Designing a minibinder for a DUF1641 domain-containing protein from Caminibacter mediatlanticus

Target: MNKLFFKIVDKIAKKRELIILDIFVYYCSYIVSKENIDNLLKNLNLEIKEKEALNSFFKIIDEEDVEVIINNLMEFVDDYDKASETLSLFFTSFIPKDILLSKDADKIKDSLKVYPKEIQEAIIKSLEMLSAVKLLNKNDKKEIIKEVIRTILILIKIIKVMDET

Starting binder: SETERAVEELHRIAEEAVRRLAEARSPDEARRIYRELLARADEVVRRNPGNQEVIHAGGLSRFHVARAKFEALKRLQQ

All structures and binding outcomes here are computed predictions, with no experiment behind them.

Problem: In the starting binder, our first baseline, His64 rests against the target's Glu121. If you mutate histidine 64 to tryptophan, what binding prediction would you anticipate?

Solution: A decline, so the baseline stays. The variant cannot be placed reliably on the target, leaving no contacts to explain why.

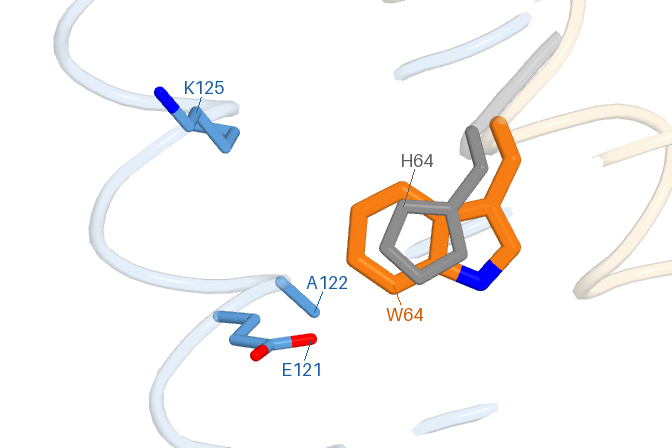
Histidine 64 to tryptophan beside target Glu121, Ala122 and Lys125, with the old side chain gray, the new one orange and target residues blue. Each close-up shows one of several predicted models, with close polar atoms joined by dashes; the text counts only contacts that most of the models share.

Problem: Binder His56 touches target Ile158, and His64 touches target Glu121. Is predicted binding preserved, improved or reduced after mutating both histidines to valine?

Solution: Reduced, with no dependable binding position. Valine tends to suit helices poorly, which may contribute, but neither mutation can be singled out.

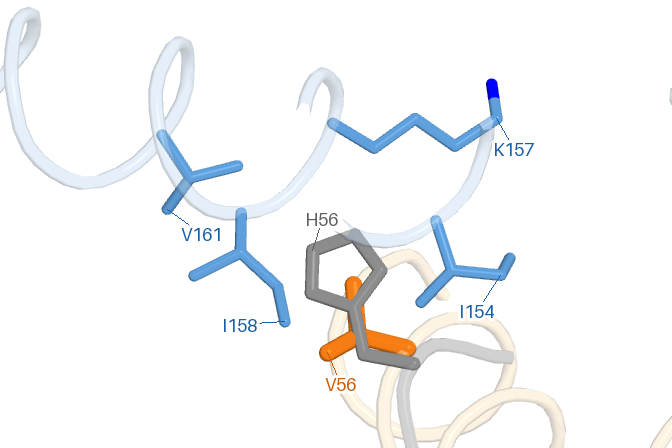
Histidine 56 to valine near target Ile154, Lys157 and Ile158.

Problem: This round mutates leucine 38 to isoleucine, leucine 60 to alanine, arginine 62 to serine and phenylalanine 63 to tyrosine. On the target, Leu38 grazes Glu147, Leu60 meets Glu118, Arg62 forms a salt bridge with Glu147, and Phe63 lies against Ala122, Lys125, Ser126 and Thr151. What is the predicted binding consequence?

Solution: Decline. The complex becomes uncertain. Losing the salt bridge, shortening Leu60 or adding a hydroxyl to a closely surrounded ring could each contribute.

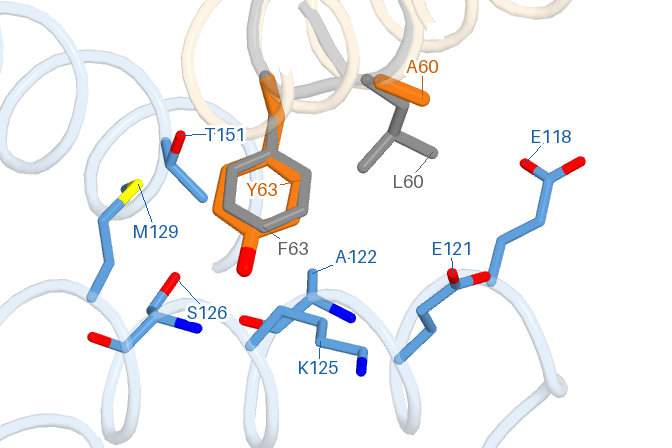
Phenylalanine 63 to tyrosine and leucine 60 to alanine, overlaid on the earlier pose near target Glu118, Ala122 and Lys125.

Problem: Binder Phe70 sits on the target's Met129, Ala132 and Leu136. Up, down or flat: how does phenylalanine 70 to tryptophan affect predicted binding?

Solution: Down, and no convincing arrangement emerges. This hydrophobic patch probably fits a phenyl ring better than the bulkier indole.

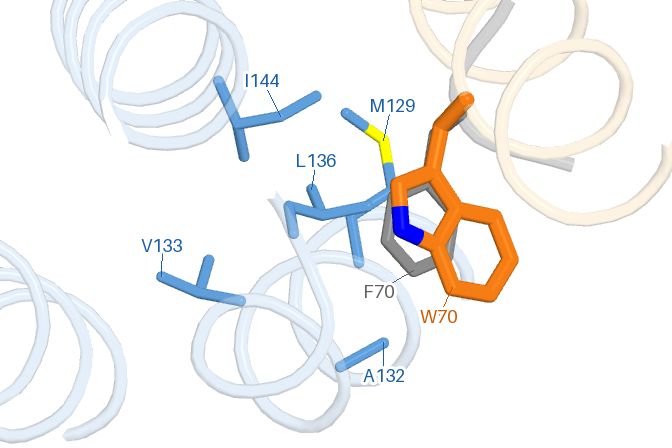
Phenylalanine 70 to tryptophan beside target Met129, Ala132 and Leu136.

Problem: Binder Arg62 pairs with target Glu147 while lying against the like-charged Arg150. Suppose the budget covers only predicted improvements. Does arginine 62 to glutamine qualify?

Solution: It doesn't; predicted binding goes down and the placement becomes unreliable. Neutral glutamine cannot form the salt bridge, which apparently outweighs any repulsion from Arg150.

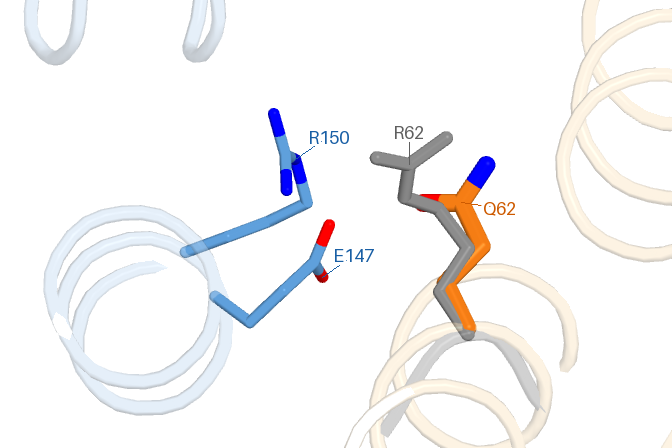
Arginine 62 to glutamine, overlaid on the earlier pose beside target Glu147 and Arg150.

Problem: Binder Asn48 and Glu53 have no lasting target contact, His56 touches target Ile158, and Arg67 lies along target Lys125 and Met129. What prediction would you anticipate for asparagine 48 to histidine, glutamate 53 to glutamine, histidine 56 to asparagine and arginine 67 to histidine together?

Solution: An improvement, and this becomes the baseline. Binder His48 and Gln53 make no steady contact, and Asn56 still meets Ile158. His67 keeps arginine's neighbours and adds a hydrogen bond to target Glu128, while binder Tyr34 loses its bond to target Glu147. Less positive charge beside Lys125 may help, but no mutation is isolated.

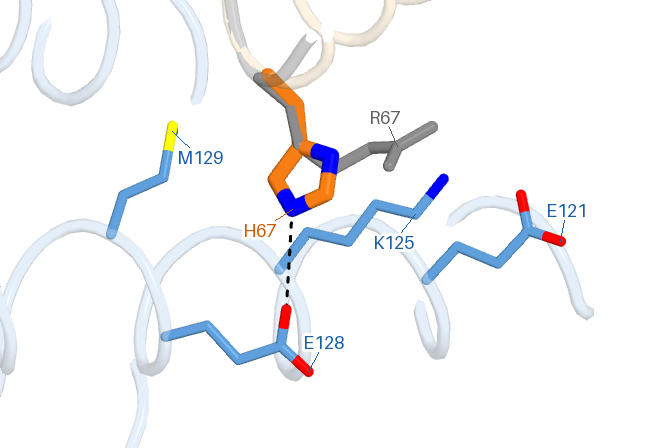
Arginine 67 to histidine near target Lys125, Glu128 and Met129.

Problem: On the target, binder Arg62 pairs with Glu147, Phe63 and His67 share Lys125 and Met129, and Leu73 touches Asp140. Is predicted binding preserved, improved or reduced by arginine 62 to glutamine, phenylalanine 63 to methionine, histidine 67 to leucine and leucine 73 to isoleucine?

Solution: Sharply reduced, with no trustworthy placement. Gln62 has already hurt alone, and losing the rings at 63 and 67 may compound the damage.

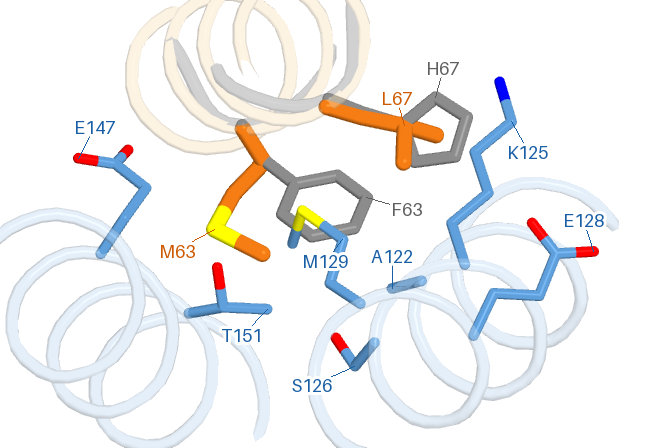
Phenylalanine 63 to methionine and histidine 67 to leucine, overlaid on the earlier pose near target Lys125, Glu128 and Met129.

Problem: Binder Lys74 now has no persistent target contact. What is the predicted binding consequence of lysine 74 to valine?

Solution: None, essentially, so the baseline keeps its lysine. Val74 brushes target Leu135 and Leu136, probably too lightly to matter here. Binder Tyr34 regains its hydrogen bond to target Glu147.

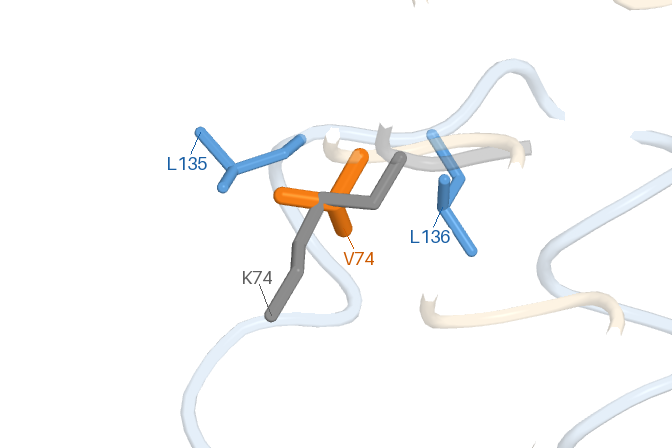
Lysine 74 to valine beside target Leu135 and Leu136.

Problem: This round mutates tyrosine 34 to methionine, phenylalanine 63 to isoleucine, histidine 67 to tyrosine and leucine 73 to glutamate. On the target, Tyr34 skims Glu143 and Glu147, Phe63 and His67 cover Lys125 and Met129, and Leu73 meets Asp140. Is predicted binding up, down or flat?

Solution: Far down, and the binder finds no clear position. Glu73 could repel Asp140, and isoleucine may fill Phe63's space poorly, though the causes cannot be separated.

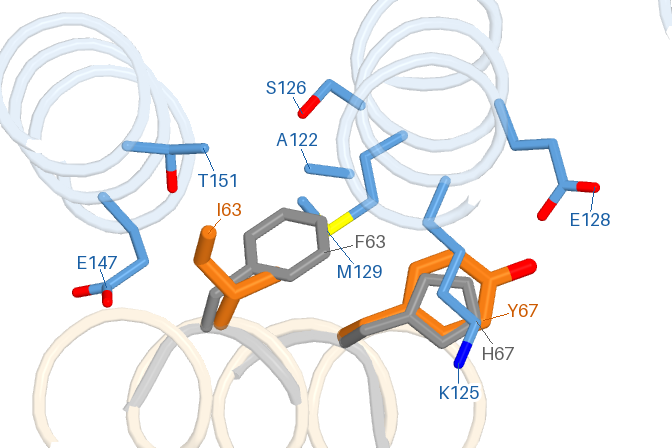
Phenylalanine 63 to isoleucine and histidine 67 to tyrosine, overlaid on the earlier pose near target Lys125, Met129 and Thr151.

Problem: Binder Arg62 bridges to target Glu147, and Leu73 leans on target Asp140. Do arginine 62 to asparagine and leucine 73 to tyrosine together qualify as a predicted improvement?

Solution: They don't; predicted binding falls steeply and the complex is poorly defined. The missing charge at 62 is again a likely cause, leaving tyrosine's role unknown.

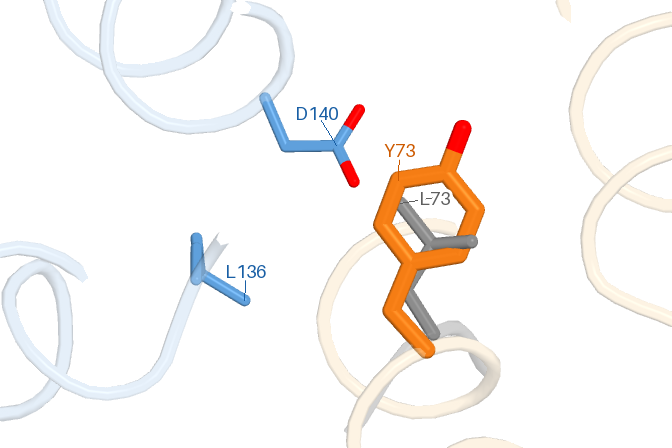
Leucine 73 to tyrosine beside target Leu136 and Asp140.

Problem: Binder Lys69 only grazes target Glu143. If you try lysine 69 to phenylalanine, what prediction would you anticipate?

Solution: A large improvement, giving a new baseline. Phe69 lightly touches target Asp140 and Ile144, while binder Tyr34 now rests on target Glu143 and hydrogen-bonds to it. The ring's own contacts are slight, so it may work indirectly by settling Tyr34.

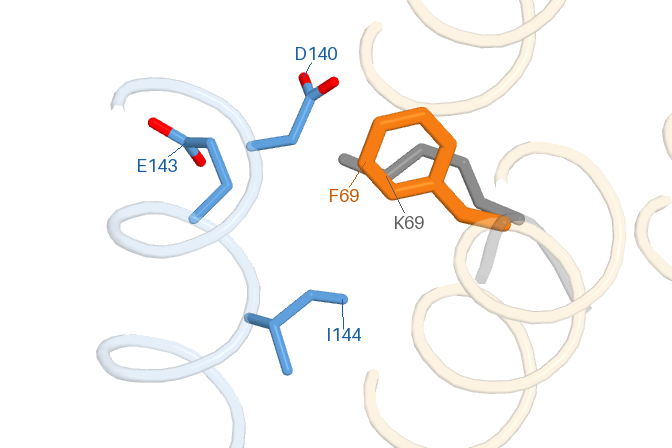
Lysine 69 to phenylalanine near target Asp140, Glu143 and Ile144.

Problem: Binder Arg31 forms a salt bridge with target Asp140. Is predicted binding preserved, improved or reduced following arginine 31 to histidine?

Solution: Greatly reduced. His31 makes only a hydrogen bond to Asp140, and binder Tyr34 no longer lies snugly against target Glu143. Shorter and mostly neutral, histidine probably cannot replace arginine's reach and charge.

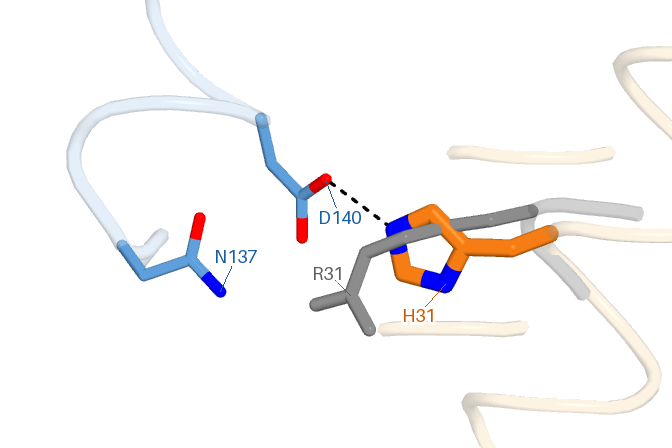
Arginine 31 to histidine beside target Asn137 and Asp140.

Problem: Binder His64 now skims target Glu121 and Lys125, and Lys74 skims target Ala132. What is the predicted consequence of histidine 64 to tryptophan with lysine 74 to valine?

Solution: Improvement, and both join the baseline. Trp64 lies firmly against Glu121 and Lys125, whose long side chains can support a broad ring, while Val74 brushes target Leu135 and Leu136. On earlier baselines, Trp64 alone hurt and Val74 alone was neutral. The tryptophan may therefore need an already well-seated binder, although neither is tested separately here.

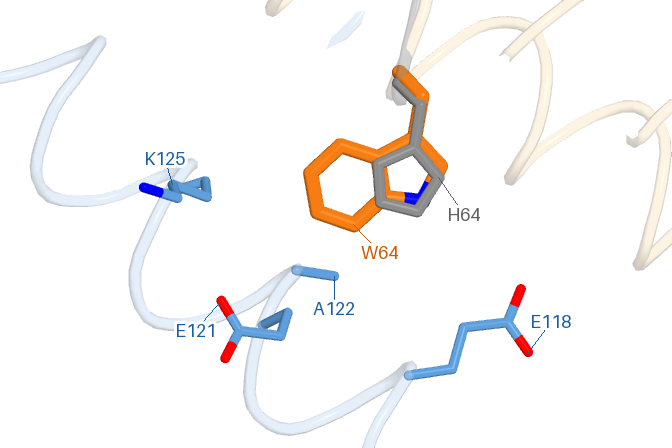
Histidine 64 to tryptophan near target Glu118, Glu121 and Lys125.

Problem: On the target, binder Arg31 and Arg62 pair with Asp140 and Glu147, Tyr34 hydrogen-bonds to Glu143, and Phe69 grazes Asp140 and Ile144. Is predicted binding up, down or flat with arginine 31 to glutamine, tyrosine 34 to phenylalanine, arginine 62 to methionine and phenylalanine 69 to tryptophan?

Solution: Far down. Gln31 loses steady contact, Phe34 touches Glu143 and Glu147 without hydrogen bonding, and Met62 keeps only target Arg150. Trp69 presses on Asp140, Glu143 and Ile144, but added packing apparently cannot repay the lost polar bonds.

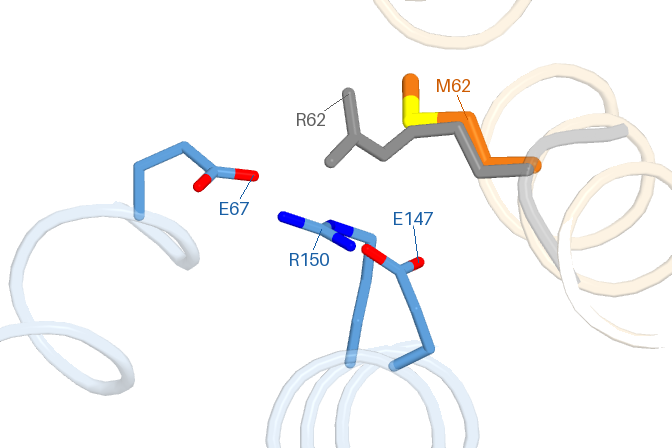
Arginine 62 to methionine near target Glu147 and Arg150.

Problem: On the target, binder Arg31 pairs with Asp140, Tyr34 bonds to Glu143, Ala66 meets Glu147, and His67 touches Lys125 and Met129. Does combining arginine 31 to alanine, tyrosine 34 to isoleucine, alanine 66 to leucine and histidine 67 to glutamate qualify as a predicted improvement?

Solution: It doesn't; predicted binding drops heavily and the binder sits differently. On the target, Ala31 now touches Asp140, Ile34 meets Ile144, Leu66 meets Glu147, Val148 and Thr151, and Glu67 grazes Ile20. Lost polar anchors and extra bulk at 66 could both drive the shift.

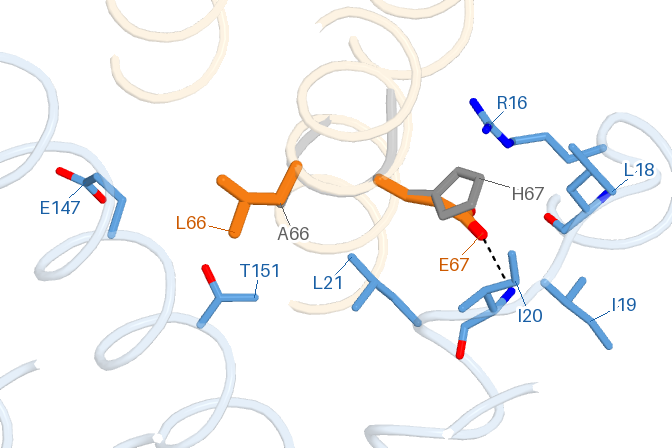
Histidine 67 to glutamate and alanine 66 to leucine, with the old binder overlaid on the new pose near target Ile20, Glu147 and Thr151.

The best design carries His48, Gln53, Asn56, Trp64, His67, Phe69 and Val74. Its modelled interface is confident, and its predicted binding is far better than the starting binder's.

Final binder: SETERAVEELHRIAEEAVRRLAEARSPDEARRIYRELLARADEVVRRHPGNQQVINAGGLSRFWVAHAFFEALVRLQQ

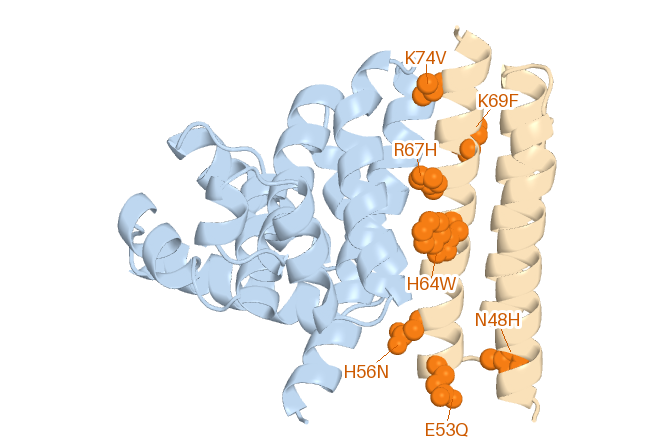
The final complex, with the target pale blue, the binder pale orange and mutated side chains as orange spheres.

The predictions favor a binder that meets the target's acidic residues with arginines at 31 and 62, for Asp140 and Glu147, and a hydrogen-bonding tyrosine at 34, for Glu143. They also favor phenylalanines at binder positions 63, between target Ala122 and Thr151, 69, near target Ile144, and 70, on target Met129, Ala132 and Leu136. Binder Trp64 and His67 around target Lys125, small Ala66, and Leu60 and Leu73 complete the surface, though their individual worth is less certain. The predictions argue against neutralizing either arginine, enlarging Phe70 to tryptophan, or trading polar bonds for more packing.